User: How does a nanobody grip a mostly helical patch where greasy side chains lie among charged and polar ones? My target is a LuxR C-terminal-related transcriptional regulator from Dyadobacter, possibly just one domain of it.

Target: MPDFTESEENASLSDSPVTELTFREWEVLLLISEDRGNKDIAVITSLKIESIRSMRNRIGDKLMLKGHNTLAQFARQHRRALRQLFQVLFLPRRCQ

Starting nanobody: QVQLVESGGGVVQTGDSLMLSCTVSGHTFSFYLRGWFRQTPRKQREFVAAINTRSGRTIYGNSVKGRFTVSRDNAKNMVYLRMNSLKPEDTAVYFCAVFDFSLDPDDSDELYIYWGQGTQVTVSS

Modelled complex:
Amino acid sequence: MPDFTESEENASLSDSPVTELTFREWEVLLLISEDRGNKDIAVITSLKIESIRSMRNRIGDKLMLKGHNTLAQFARQHRRALRQLFQVLFLPRRCQ
Amino acid sequence: QVQLVESGGGVVQTGDSLMLSCTVSGHTFSFYLRGWFRQTPRKQREFVAAINTRSGRTIYGNSVKGRFTVSRDNAKNMVYLRMNSLKPEDTAVYFCAVFDFSLDPDDSDELYIYWGQGTQVTVSS
Repeated sequence: MPDFTESEENASLSDSPVTELTFREWEVLLLISEDRGNKDIAVITSLKIESIRSMRNRIGDKLMLKGHNTLAQFARQHRRALRQLFQVLFLPRRCQ
Repeated sequence: QVQLVESGGGVVQTGDSLMLSCTVSGHTFSFYLRGWFRQTPRKQREFVAAINTRSGRTIYGNSVKGRFTVSRDNAKNMVYLRMNSLKPEDTAVYFCAVFDFSLDPDDSDELYIYWGQGTQVTVSS
């Protein structure tokens, strides 16, 4: 049985359920990994800032990240791998 | 080190079903995301489907959604791809994949994908 990462403020990407995220949640996660603030993310995604806060909470819940700033730390720590995974999973030849 | 062995490929007719299997062995305790890609000589490798073997959550490429099903047997450390309603466009070498993330805590992780040798699926018109 593979070991689960220990309970810490920052969870390992290896154990993360990132596959539970919707496409829109992935977009927000990647922007967080680029150190974008909620205002910038709202502009980039054309969403209200309250929607961004709600999405961050949902992303954190889905990824089982608890505590202050753990989502931002996770996203920054894994930004390259997250971007690569997003490209592999969501950028097919053609959207149809 | 991780080893991946695909099986179940072959020649089938349009409309047929086929099931591919992938046995994963070696050191795999951190690799919960596993999946399938396919490649023809003329195109880049295309994502087909993946499953998180811990949660059971699945993801499908648009071209196969509704026709293919990815599943797992964790006791045997195996992943499957059931392919229904096969079309000539599904003809490809199918690769099993395991997603591995770097463990460097001071730098951005890099995604590595471990690949099997591939198994040929040919769908005749």

Reply: It has to cover the greasy surface without stranding polar groups away from water or a partner. All structures and outcomes here come from computation, not experiment. Numbering runs sequentially along each chain, with no antibody scheme. Each step is compared with the incumbent, the best design so far.

User: What does F101M do, in the binder's CDR3?

Reply: The starting design has no reliable pose, so the partners of Phe101 are unknown. Predicted affinity falls. The variant cannot be placed either, though a flexible methionine may substitute poorly for a flat ring.

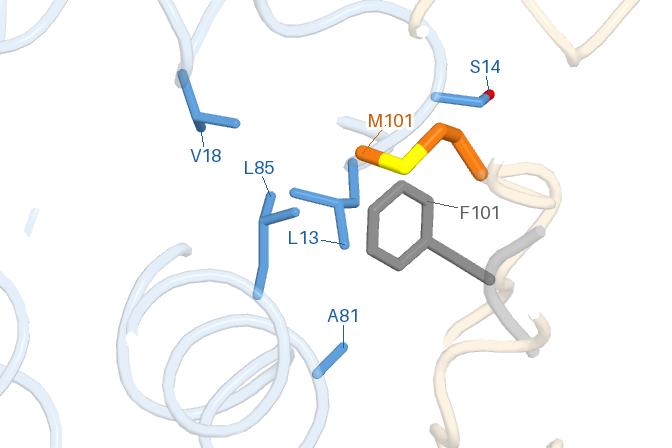
F101M near target Leu13, Ala81 and Leu85, with the old side chain gray, the new one orange and the target's residues blue. In every panel, a dashed line is a polar contact in that particular model; the text follows the consensus of the predictions, so the two can differ.

User: And Y32R, trading a CDR1 ring for a positive charge?

Reply: Tyr32 likewise has no assignable contacts. The prediction hardly moves, and the pose stays uncertain.

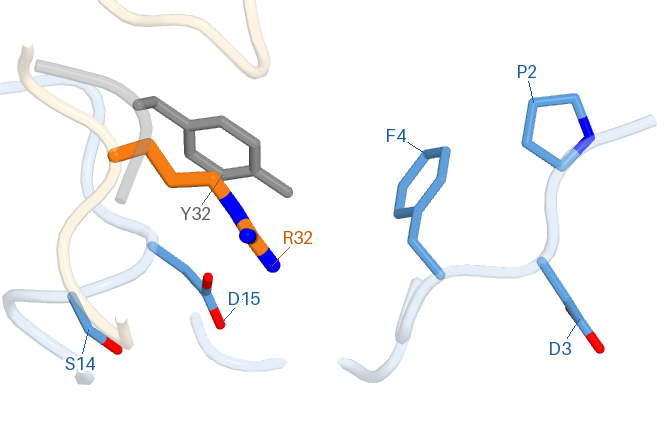
Y32R with target Asp3, Phe4 and Asp15.

User: What if L111N makes a CDR3 leucine polar?

Reply: That design is less likely to bind, by the model. Neither version docks convincingly, but losing hydrophobic surface is a plausible cause.

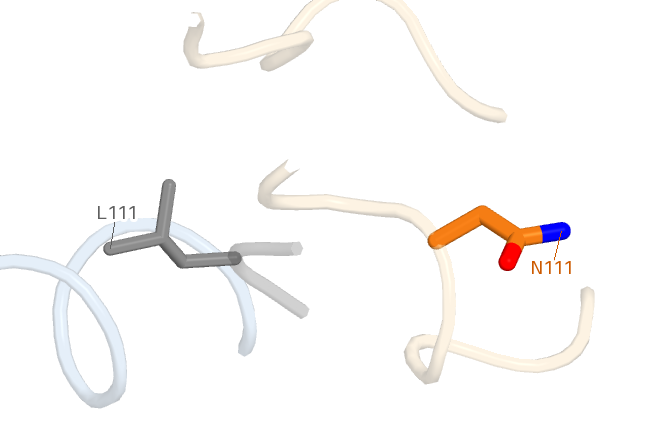
L111N, with the old binder overlaid on the new pose and no target residue close enough to draw.

User: How about L33I in CDR1 together with S108D in CDR3?

Reply: The pair comes out behind in the prediction. With no trustworthy contacts before or after, I cannot tell whether the shifted branch or the added charge is responsible.

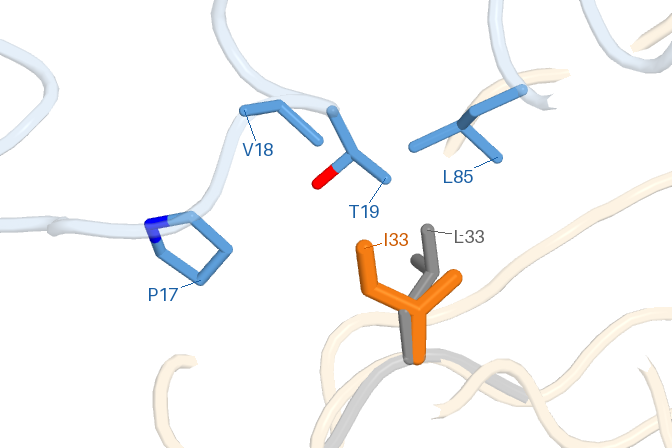
L33I near target Val18, Thr19 and Leu85, with the old binder overlaid on the new pose.

User: Back at the binder's Leu111, what about L111S?

Reply: It is predicted to diminish binding, again without a settled pose. Serine and asparagine together suggest that this position prefers a nonpolar side chain.

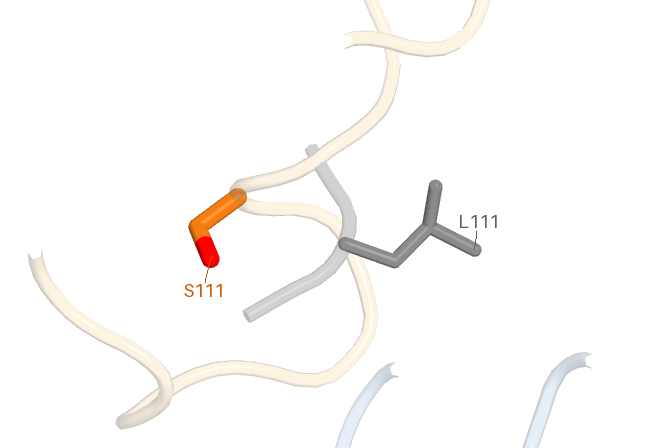
L111S, with the old binder overlaid on the new pose and no target residue within drawing range.

User: R54K keeps a positive charge in CDR2. Does the swap matter?

Reply: Predicted affinity is about level. Neither residue can be assigned a target partner.

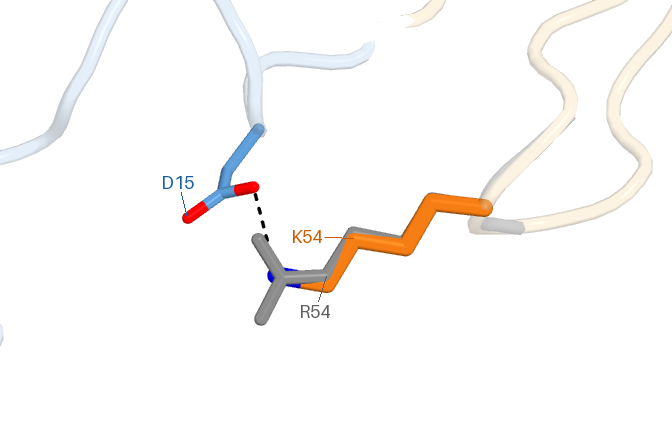
R54K beside target Asp15, with the old binder overlaid on the new pose.

User: Y32F removes a hydroxyl in CDR1, and I59V shortens a CDR2 side chain. What follows?

Reply: The variant roughly ties in the prediction, and its placement is still unresolved.

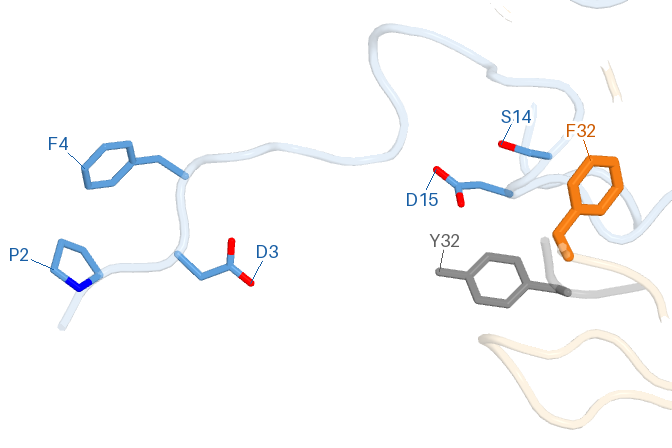
Y32F with target Phe4, Ser14 and Asp15.

User: And F29L in CDR1 with L111V in CDR3?

Reply: This design is predicted to bind more weakly. Both mutations shrink hydrophobic side chains, but no dependable pose shows which matters. The starting sequence remains the incumbent.

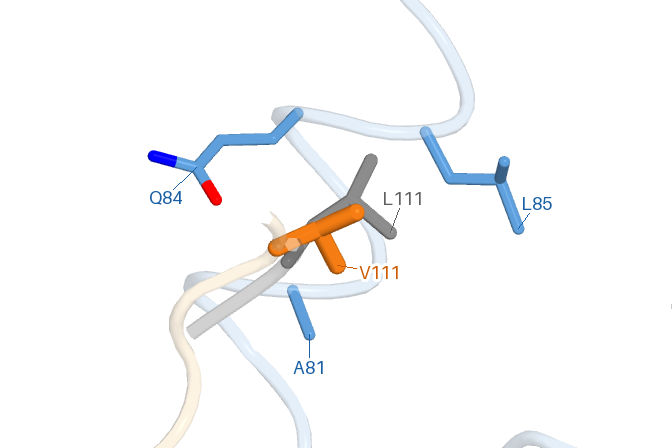
L111V near target Ala81, Gln84 and Leu85.

User: What happens with D109W in CDR3?

Reply: Asp109 has no known partner. With tryptophan, predicted affinity rises, and this becomes the incumbent. There is now a credible pose, with Trp109 resting against the target's Gln77 and His78. The broad indole probably supplies a packing surface that a small carboxylate could not.

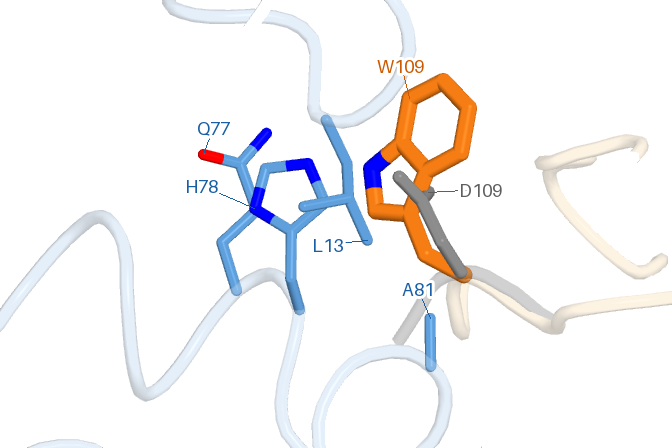
D109W with target Leu13, Gln77, His78 and Ala81.

User: Keeping that tryptophan, what do Y32K and R54K do together?

Reply: The binder's Tyr32 and Arg54 both lie against the target's Asp15, and Arg54 forms a salt bridge with it. The double mutant is predicted to bind far more tightly and takes over as incumbent.

Neither lysine holds a steady target contact. Instead, the binder's Phe31 settles onto the target's Val18, Thr19 and Leu85. The binder also gives up the Arg57 salt bridge to Glu20, Ile59's packing on Thr19 and Phe101's on Ser14. Releasing Asp15 may let it shift into a better hydrophobic fit. Neither mutation is isolated in this background, so the credit is joint.

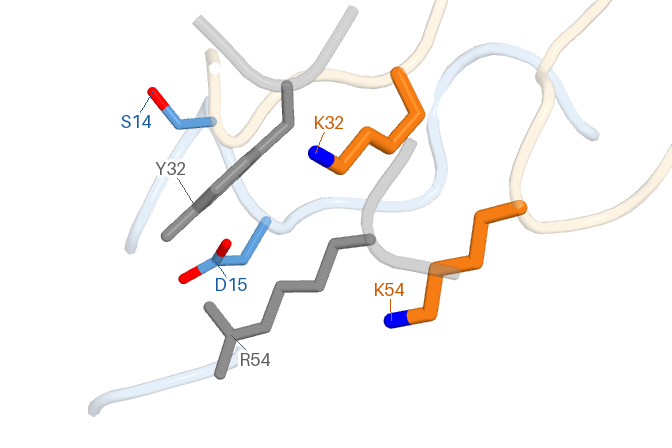
Y32K and R54K with target Ser14 and Asp15.

User: What about I59V and L111V on this incumbent?

Reply: The binder's Ile59 touches the target's Phe90. Its Leu111 packs against Gln84 and Leu85, with a backbone hydrogen bond to Gln84. Predicted affinity falls sharply, and the pose becomes unreliable. Valine may be too short at either site. I59V was in a neutral pair earlier, but that design had no defined interface to lose.

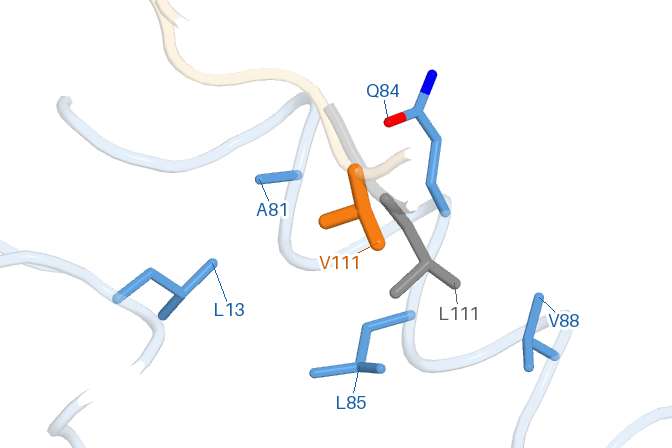
L111V among target Gln84, Leu85 and Val88.

User: S30D puts an acid in CDR1. How does it fare?

Reply: Ser30 sits against the target's Ser14. The variant is much less likely to bind, by the model. Asp30 finds no lasting partner, while the binder's Phe31 leaves Thr19, Ile59 moves from Phe90 to Thr19, and Phe101 loses a backbone hydrogen bond to Ser14. Arg57 regains its Glu20 salt bridge, to little avail. Repulsion from the target's nearby Asp15 may undo the earlier shift.

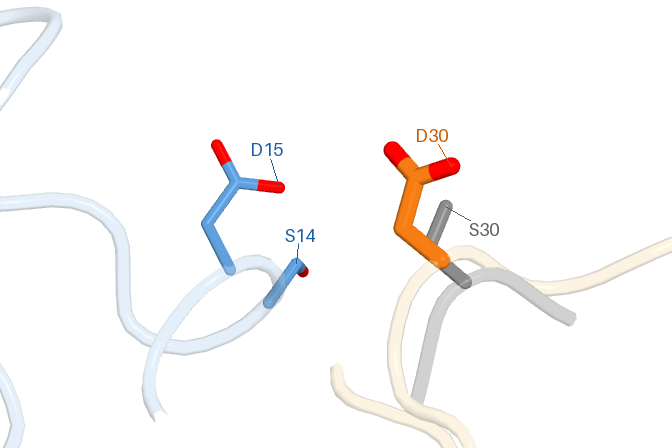
S30D beside target Ser14 and Asp15.

User: What would a different aromatic do, with W109Y?

Reply: In the incumbent, Trp109 packs against the target's Leu13 and His78 and hydrogen-bonds to His78. Tyrosine comes out far behind in the prediction. It touches Gln77 and His78 and makes a backbone-to-backbone hydrogen bond with Ala81, while the binder's Asp106 gains a salt bridge to Arg80. The Leu13 contact and His78 hydrogen bond are gone, so the indole's size and polarity may both count.

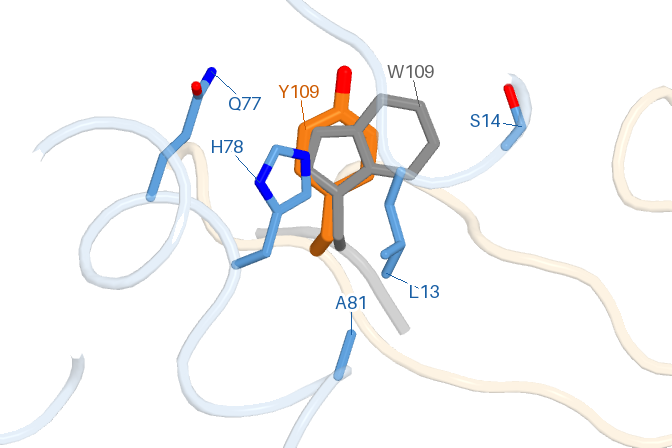
W109Y with target Leu13, Gln77, His78 and Ala81.

User: And S55D in CDR2?

Reply: Ser55 hydrogen-bonds to the target's Glu20. The mutation is predicted to diminish binding greatly, and no convincing pose survives. It probably replaces a hydrogen-bond donor with a charge that repels the glutamate.

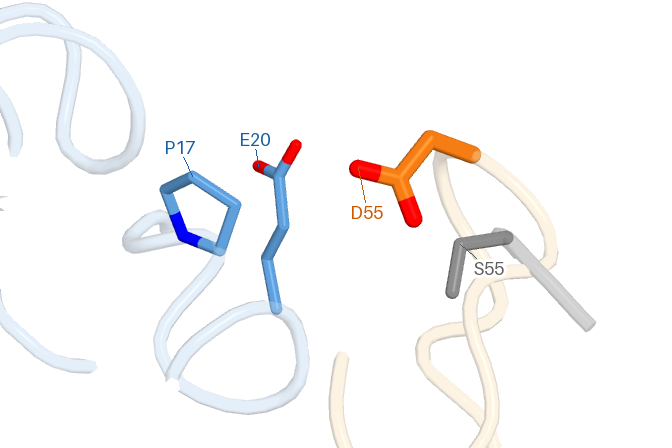
S55D with target Pro17 and Glu20.

User: What does F101I do in CDR3?

Reply: Phe101 nestles against the target's Leu13, Ala81 and Leu85, and its backbone hydrogen-bonds to Ser14. Predicted affinity falls steeply. Isoleucine keeps Leu13 and Ala81 but loses Leu85 and the hydrogen bond, and the binder's Phe31 slips off Thr19. Given the methionine result too, this spot seems to need the ring's breadth as well as its greasiness.

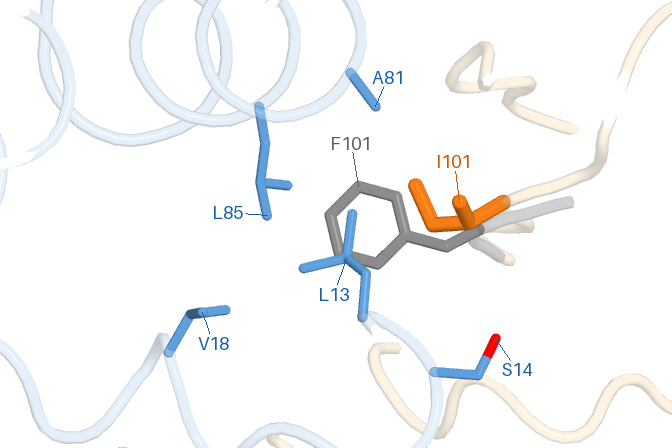
F101I among target Leu13, Ala81 and Leu85.

User: And D104S, removing a CDR3 charge?

Reply: Asp104 has no persistent target contact. The mutation is predicted to boost binding, making this the incumbent. Ser104 only grazes the target's Arg80, but the binder's Asp106 now forms a salt bridge with that arginine, and Trp109 makes a backbone-to-backbone hydrogen bond with Ala81. The hydrogen bonds from Phe101 to Ser14 and from Glu110 to Gln84 disappear.

Removing one acid from an acid-rich loop may help it settle. The new bonds cannot be the whole explanation, since W109Y gained their equivalents too.

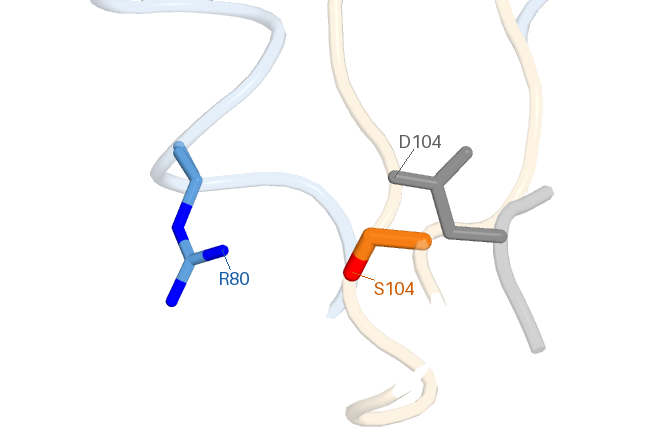
D104S beside target Arg80.

User: What about R57S in CDR2 with F99P in CDR3?

Reply: Arg57 hydrogen-bonds to the backbone of the target's Thr19 and leans on Glu20, while Phe99 covers Leu85 and Val88. This variant is predicted to bind far more weakly and cannot be placed with confidence. Serine lacks arginine's reach, and proline removes a ring while constraining the backbone. Either could be responsible.

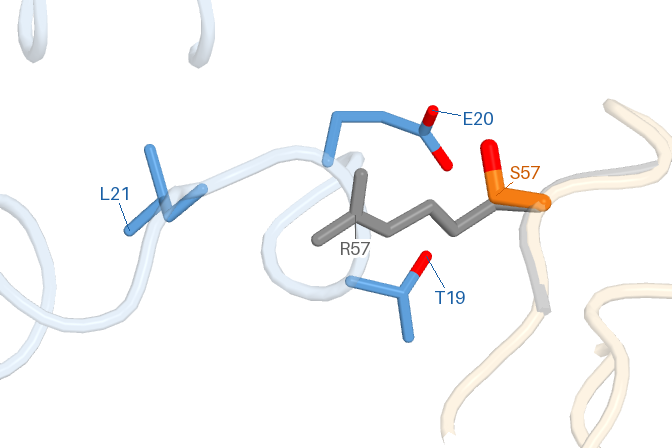
R57S near target Thr19, Glu20 and Leu21, with the variant overlaid on the earlier design's pose.

User: Which design is best overall?

Reply: The one carrying Y32K, R54K, D104S and D109W. It comes out far ahead of the start in the prediction, with a confidently modelled interface.

Final sequence: QVQLVESGGGVVQTGDSLMLSCTVSGHTFSFKLRGWFRQTPRKQREFVAAINTKSGRTIYGNSVKGRFTVSRDNAKNMVYLRMNSLKPEDTAVYFCAVFDFSLSPDDSWELYIYWGQGTQVTVSS

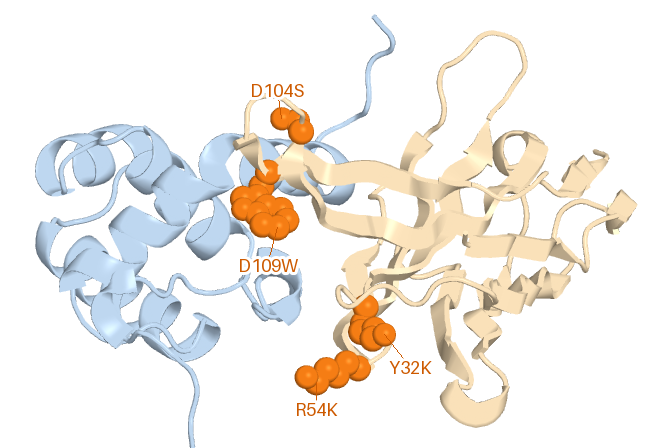
The whole final complex, with the target pale blue, the binder pale orange and side chains that differ from the start as orange spheres.

User: So what does this target want from a binder?

Reply: The predictions favor broad hydrophobic coverage of the target's Leu13, Val18, Leu85, Val88, Leu89 and Phe90. The binder supplies it through Phe31, Leu33, Ile59, Phe99, Phe101, Leu111 and Ile113, helped by framework Phe37 and Phe47. Single mutations best support phenylalanine at 101, leucine at 111 and tryptophan at 109, against the target's His78.

Around that core, they favor polar partners. The binder's Ser55 donates a hydrogen bond to Glu20, Asn52 and Arg57 bond to Thr19, and Asp106 and Glu110 pair with Arg80. Lysines at 32 and 54, taken together, and serine at 104 seem to help indirectly.

The predictions argue against acids at binder positions 30 and 55, near the target's own acids, and against shrinking the large hydrophobic side chains. Nor do they reward every salt bridge: those to the target's Asp15 and Glu20 are given up in a large predicted gain.